Substitutions in a minibinder against a thioredoxin-like protein

The target is a thioredoxin-like fold domain-containing protein from Actinomycetota.

Target sequence: MVDVLVVTSPACHLCEDALEALGELAPAYSLTVREIPIGSVEGQAAFERFRPPLPPFVIIDGELFSSGRLPRKKLRKHLERAKAVV

Starting binder sequence: GIDEETLNTLKMMAGSFADYINNPENSEEEIEEAAKEFVEYFAEQFKIDEKAEIELKIEKNGFGASVETDDGIYVIEIEKTKDGEFDLELYRIN

A model of the two together, with the target as the first chain:
């Protein structure tokens, strides 16, 4: 099970794209995806911890994975590696 | 325009982006890609205002957005300096 936290901003196309991509991948890779707004307490804490330059902040298993446009190839490679570990 | 919460978020993100472009560990190519995405994100924040007139300029030597609204013109500019560094300016023209 892979825990994915997405910190979003209002009116953010890249945020919508990221959530769509993660939703499509969730069944195949057993993702648990949570979306929180950057203005929330948890969202502000993530911003202060990681200081990413651009929404969305995609955090996988507690570590910053990407900021801004979600790198779909990098994401798929990451998830394939996690899936292959037995 | 846009509401105060959205404007505060933009200012907060601009501050973080300014730190990013001033960090020597980030390559010029990484900064240029991020700058393009940032000005697009800036412009997106104004799309809720149907009266806003948005202009994007994505060029080799500079990235910017200018948004004309009823309460002013909001401008972001990210430009590569002669020294190879990047400057970010965010301002409003009344």
């Amino acid at each position: 099970m892979v825990d994915v936290l997405v910190v979003t901003s209002p009116a953010c196309h890249l945020c919508e794209d990221a959530l769509e991509a993660l939703g499509e991948l969730a069944p195949a890779y057993s993702l648990t995806v949570r979306e929180i707004p950057i203005g929330s307490v948890e969202g502000q804490a993530a911003f202060e911890r990681f200081r990413p330059p651009l929404p969305p902040f995609v955090i996988i298993d507690g570590e910053l994975f990407s900021s801004g446009r979600l790198p779909r190839k990098k994401l798929r490679k990451h998830l394939e590696r996690a899936k292959a570990v037995v | 325009g846009i509401d105060e919460e959205t404007l505060n978020t933009l200012k907060m993100m601009a501050g973080s982006f300014a730190d990013y472009i001033n960090n020597p560990e980030n390559s010029e190519e990484e900064i240029e890609e991020a700058a393009k995405e940032f000005v697009e994100y800036f412009a997106e924040q104004f799309k809720i205002d149907e009266k806003a007139e948005i202009e994007l300029k994505i060029e080799k030597n500079g990235f910017g957005a200018s948004v004309e609204t009823d309460d002013g013109i909001y401008v972001i500019e990210i430009e590569k300096t002669k020294d190879g560094e990047f400057d970010l300016e965010l301002y409003r023209i009344n």

All structures and binding outcomes here are computed predictions, and none has been measured.

1. Problem: Binder Phe17 packs against target Pro53, while binder Glu37 touches target Leu54 and forms a salt bridge with Arg69. What does Phe17→Arg + Glu37→Leu do?

Solution: Predicted affinity falls sharply, and the mutant cannot be placed reliably on the target. Putting a charge beside a nonpolar proline may be costly, but neither substitution is isolated. The starting binder remains the parent sequence.

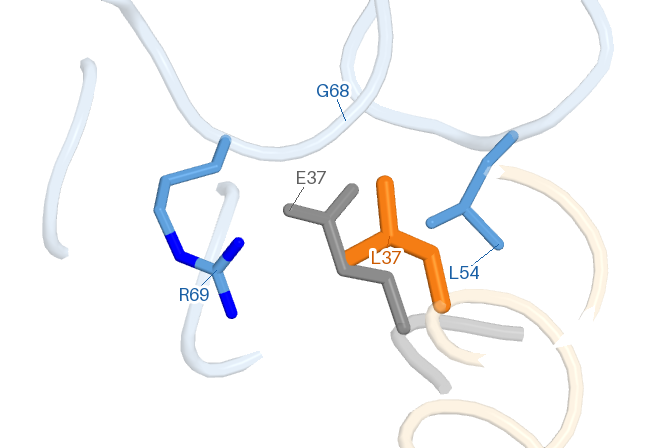
Glu37→Leu near target Leu54, Gly68 and Arg69, with the old side chain gray, the new one orange and target residues blue. In every panel, a dashed line is a polar contact in that particular model; the discussion ignores those that don't recur across predictions.

2. Problem: Binder Asp19 forms a salt bridge with target Arg51, and binder Tyr20 rests on target Pro53. How does Asp19→Ser + Tyr20→Lys fare?

Solution: Predicted affinity is lower, so the parent sequence stays. Ser19 finds no lasting partner, although Lys20 still reaches Pro53. Losing the charge pair, the aromatic ring or both could be responsible.

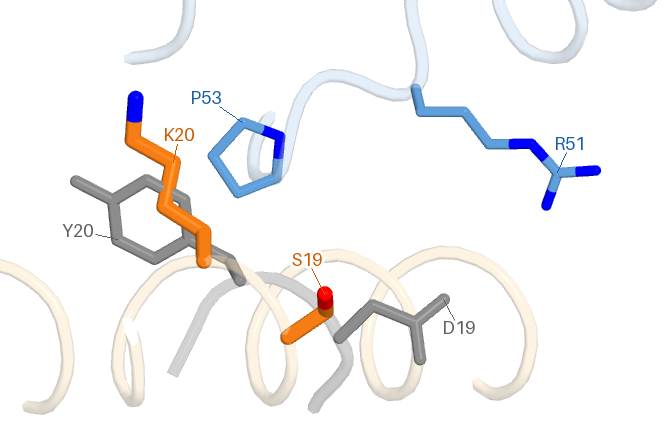
Asp19→Ser + Tyr20→Lys with target Arg51 and Pro53.

3. Problem: Binder Ser16 touches target Phe47 and hydrogen-bonds to the backbone of Arg51 and Pro52. What follows from Ser16→Thr?

Solution: Predicted affinity decreases, and the substitution is dropped. Thr16 packs against Phe47 and Arg51 but makes neither hydrogen bond. In this parent sequence, its extra methyl group may turn the hydroxyl away from the target backbone.

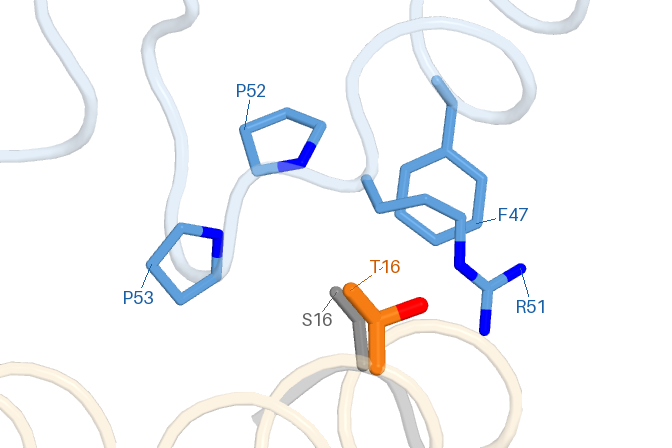
Ser16→Thr with target Phe47, Arg51, Pro52 and Pro53.

4. Problem: Binder Gln45 hydrogen-bonds to the backbone of target Pro10 and Ala11. What is the effect of Gln45→Asn?

Solution: It is computed to be unfavorable and is not kept. Asn45 only grazes those residues. It has the same amide on a side chain one carbon shorter, which probably leaves the target loop out of reach.

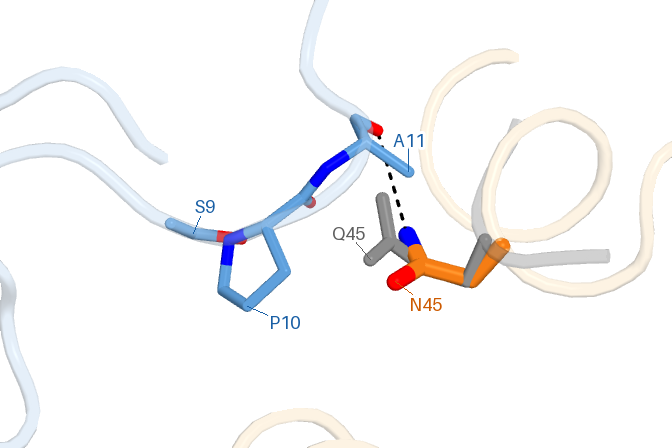
Gln45→Asn with target Ser9, Pro10 and Ala11.

5. Problem: Binder Tyr41 hydrogen-bonds to target Ser9 and packs against Ser9, Leu54 and Pro55, while binder Gln45 bonds to the backbone of target Pro10 and Ala11. What about Tyr41→Met + Gln45→Asn?

Solution: Predicted affinity is much lower, with no dependable bound structure, and the parent sequence stands. This is a larger drop than for Asn45 alone, suggesting an added cost from losing the tyrosine's ring and hydroxyl.

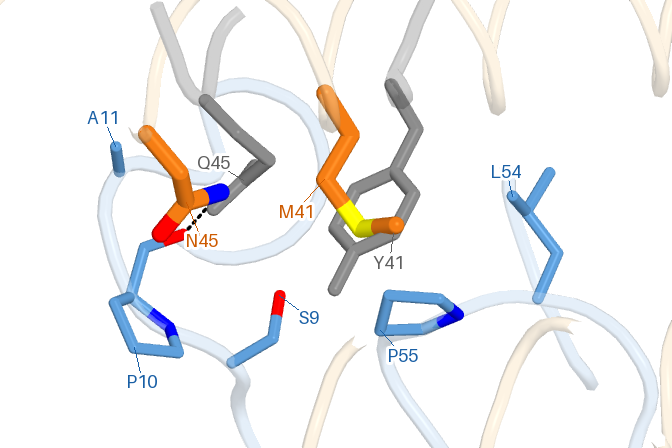
Tyr41→Met + Gln45→Asn with target Ser9, Pro10, Ala11, Leu54 and Pro55.

6. Problem: Binder Tyr41 spans target Ser9, Leu54 and Pro55. What does Tyr41→Ile do by itself?

Solution: It is predicted to be very harmful and is discarded. Again, no reliable complex emerges. Like methionine, isoleucine lacks the flat ring and hydroxyl, so hydrophobicity alone appears insufficient here.

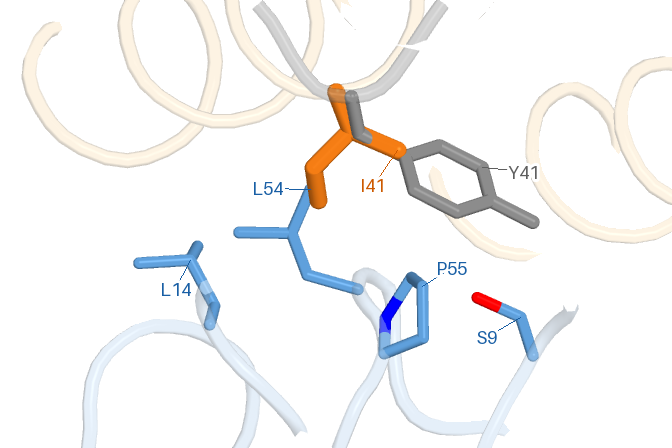
Tyr41→Ile with target Ser9, Leu14, Leu54 and Pro55.

7. Problem: Thr9, in the binder's first helix, only brushes target Ser9 and Ile38. How does Thr9→Ile fare?

Solution: Predicted affinity rises, and this mutant becomes the parent sequence. Ile9 packs against Ile38, and binder Met13 gains contact with target Pro53. A larger, nonpolar side chain probably suits the hydrocarbon surface of Ile38 better than a hydroxyl does.

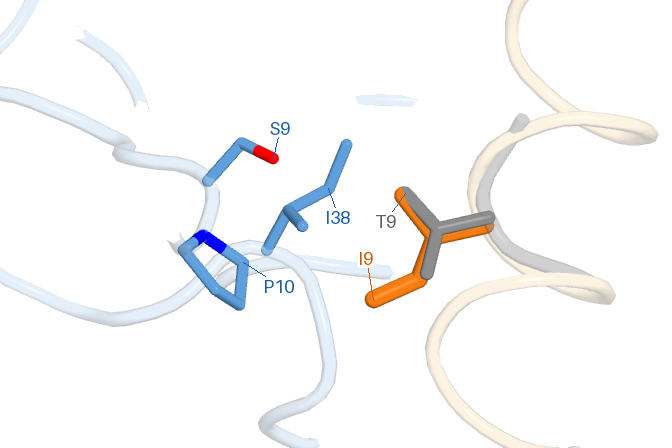
Thr9→Ile with target Ser9, Pro10 and Ile38.

8. Problem: Binder Glu37 and Phe38 both pack against target Leu54. What results from Glu37→Met + Phe38→Leu?

Solution: Predicted affinity falls steeply, so neither is kept. Met37 reaches target Leu54, Gly68 and Arg69, but Leu38 hardly meets Pro53 or Leu54. Binder Met13 and Phe17 also lose target Pro53, and binder Tyr41 loses Leu54. Removing the ring may loosen the packing around this loop, though the two effects cannot be separated.

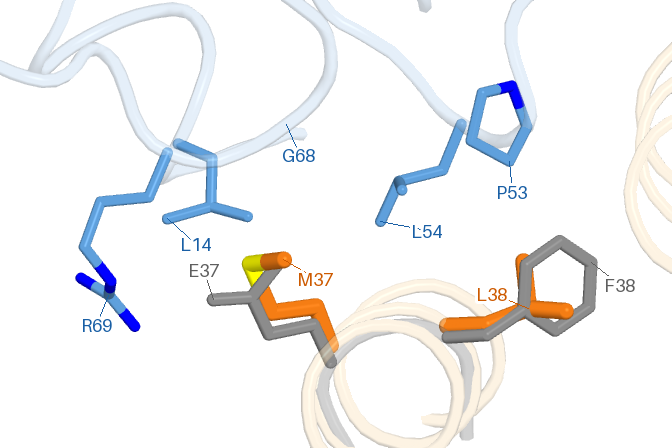
Glu37→Met + Phe38→Leu with target Leu14, Pro53, Leu54, Gly68 and Arg69.

9. Problem: Binder Glu44 lies against target His13, hydrogen-bonding to both its side chain and its backbone. What does Glu44→Lys do?

Solution: The charge reversal is computed to be strongly unfavorable, and Glu44 stays. Lys44 still touches and hydrogen-bonds to His13, but the backbone bond disappears, as does the one from binder Gln45 to target Ala11. The backbone at His13 probably wants an acceptor, which lysine's amino group cannot supply.

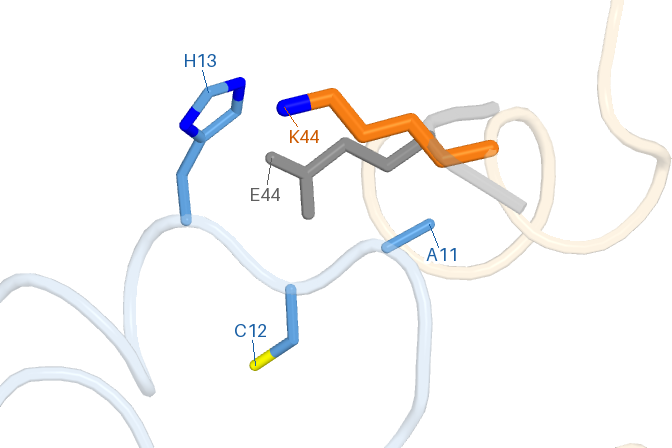
Glu44→Lys with target Ala11, Cys12 and His13.

10. Problem: Binder Gln45 retains its hydrogen bonds to the backbone of target Pro10 and Ala11. What happens with Gln45→Lys?

Solution: Predicted affinity decreases greatly, no trustworthy complex is obtained, and the parent sequence is unchanged. Lysine is long enough, so the loop seems to need the chemistry of a neutral amide as well as its reach.

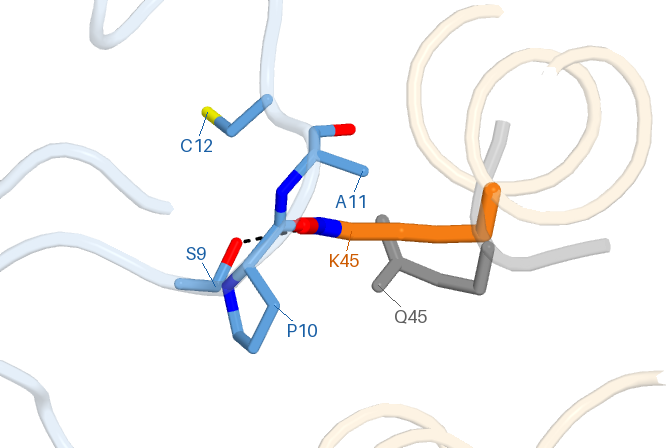
Gln45→Lys with target Ser9, Pro10, Ala11 and Cys12.

11. Problem: Binder Met13 sits against target Phe47, Pro53, Leu54, Pro55 and Phe57. What is the effect of Met13→Phe?

Solution: Predicted affinity increases, giving a new parent sequence. Phe13 trades Pro53 for Ile38 and keeps the other partners. A rigid aromatic ring probably fills this hydrophobic patch better. Nearby contacts shift: binder Glu37 moves from target Leu54 to Leu14 and the Arg69 backbone, binder Tyr41 leaves Leu54, and binder Asp19 loses its salt bridge to target Arg51.

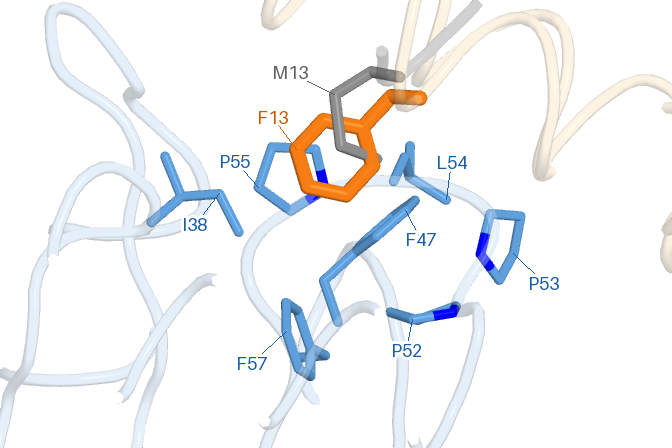
Met13→Phe with target Ile38, Phe47, Pro52, Pro53, Leu54, Pro55 and Phe57.

12. Problem: Gly15, in the binder's first helix, has no consistent contact with the target. How does Gly15→Val fare?

Solution: It is predicted to be harmful and is left out. Val15 has no regular partner either, while binder Glu40 and Glu44 gain contacts around target Ala11 to His13. These contacts do not explain the decline; the branched side chain might strain the binder's own packing.

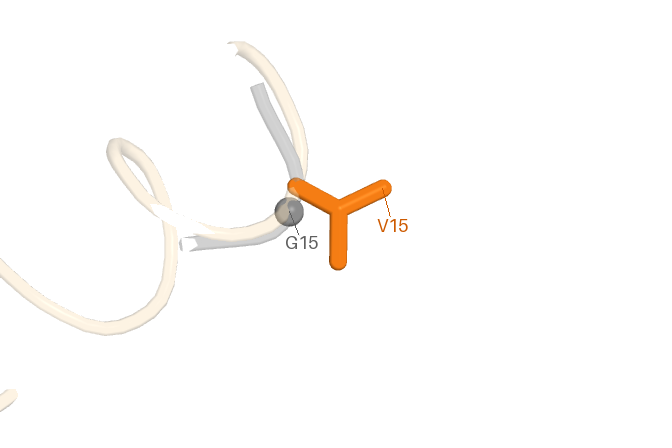
Gly15→Val, with no target residue close enough to be drawn.

13. Problem: Binder Glu44 packs against target His13 and hydrogen-bonds to its backbone. What follows from Glu44→Asp?

Solution: Predicted affinity is lower, and glutamate is retained. Asp44 keeps those contacts, adds a bond to the His13 side chain and touches target Cys12. Binder Glu40 gains target His13 and Arg69, while binder Glu37 loses target Leu14. The contacts offer no clear explanation, though the shorter acid may pull the second helix into a less suitable position.

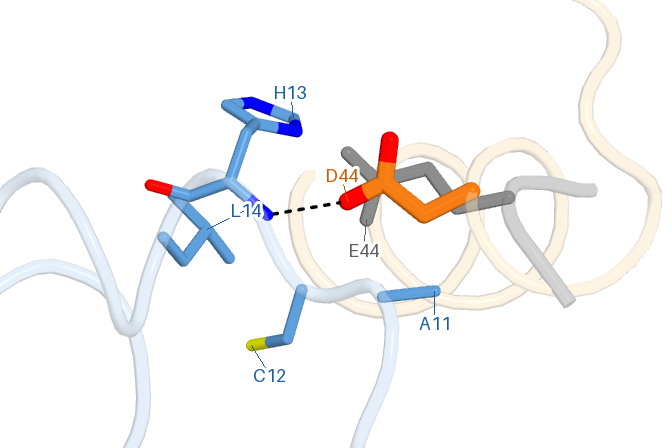
Glu44→Asp with target Ala11, Cys12, His13 and Leu14.

14. Problem: Binder Ser16 touches target Phe47 and bonds to the backbone of Arg51 and Pro52. Binder Glu37 touches target Leu14 and bonds to the Arg69 backbone. What does Ser16→Thr + Glu37→Ile do?

Solution: Predicted affinity is higher, and both enter the parent sequence. Thr16 packs against Phe47 and Arg51, this time keeping the Pro52 bond, while Ile37 meets target Leu14 and Leu54. Binder Phe13 gains target Pro53, binder Phe17 gains Leu54, and binder Asp19 recovers its salt bridge with Arg51. Fuller nonpolar packing may be the reason. Thr16 alone was unfavorable in an earlier parent sequence, but neither substitution is isolated in this one.

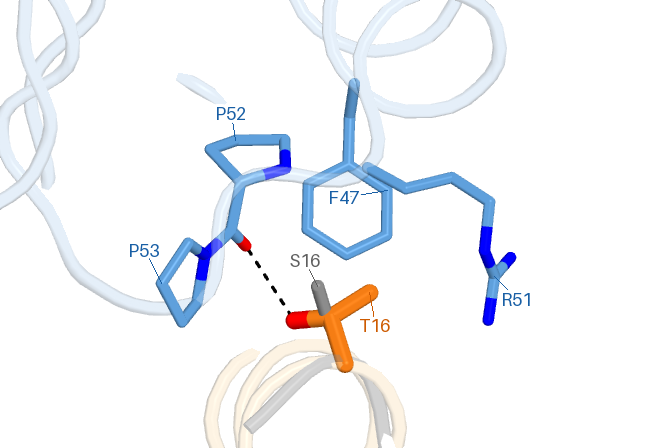
Ser16→Thr with target Phe47, Arg51, Pro52 and Pro53.

15. Problem: Binder Gln45 still bonds to the backbone of target Pro10 and Ala11. How does Gln45→Asn fare in the current parent sequence?

Solution: Predicted affinity falls a long way, so Gln45 stays. Asn45 touches Ala11 but makes neither hydrogen bond, and a new contact between binder Ile9 and target Pro10 does not compensate. Insufficient reach is again the likely cause.

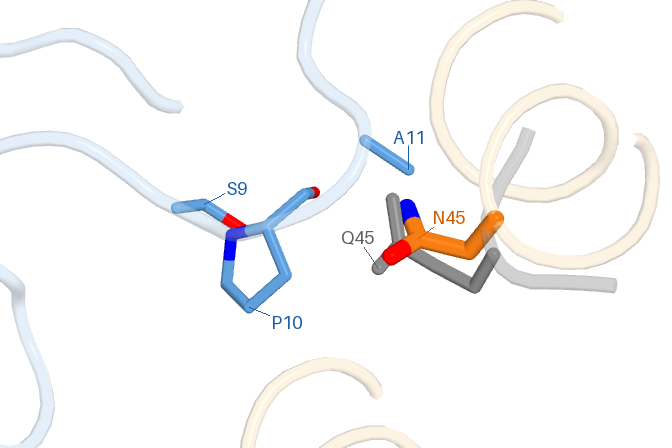
Gln45→Asn with target Ser9, Pro10 and Ala11.

16. Problem: Binder Ile37 packs against target Leu14 and Leu54. What is the effect of Ile37→Gln?

Solution: It is predicted to be harmless, with affinity about level, and the parent sequence keeps Ile37. Gln37 touches both leucines and hydrogen-bonds to the target Arg69 backbone, while binder Phe17 loses Leu54. The added bond may offset the lost packing, so this position need not be strictly hydrophobic.

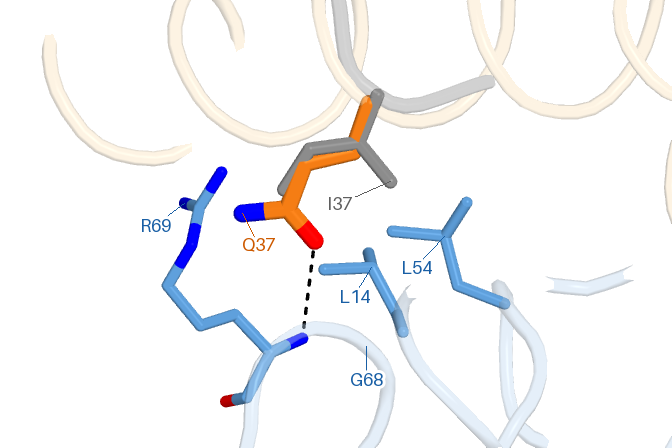
Ile37→Gln with target Leu14, Leu54, Gly68 and Arg69.

The best design overall is mutant 14, which carries Thr9→Ile + Met13→Phe + Ser16→Thr + Glu37→Ile. Its interface is modelled with confidence, and its predicted affinity is much higher than that of the starting binder.

Final binder sequence: GIDEETLNILKMFAGTFADYINNPENSEEEIEEAAKIFVEYFAEQFKIDEKAEIELKIEKNGFGASVETDDGIYVIEIEKTKDGEFDLELYRIN

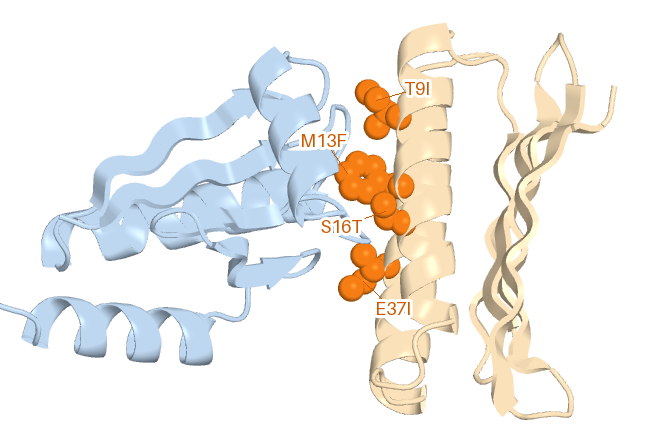
The whole final complex, with the target pale blue, the binder pale orange and side chains that differ from the start as orange spheres.

Against this target, the predictions favor a nonpolar center bordered by well-placed polar groups. On the binder's first helix, they favor Ile9, Met12 and an aromatic Phe13 over the patch formed by target Ile38, Phe47, Leu54, Pro55 and Phe57. Binder Phe17, Tyr20 and Phe38 cover target Pro53 and Leu54, and binder Asp19 pairs with target Arg51, although these were only changed in combinations. A small hydroxyl side chain at binder position 16 bonds to the target Pro52 backbone, with threonine's value apparently depending on its neighbors.

On the second helix, the predictions favor Tyr41 for its ring and hydroxyl at target Ser9 and Pro55, Glu44 as a long acid at target His13, and Gln45 as a long neutral amide at the backbone of target Pro10 and Ala11. Binder position 37 accepts isoleucine or glutamine about equally. The computed results argue against an aliphatic side chain at binder position 41, lysine or a shortened side chain at 44 or 45, and valine at 15.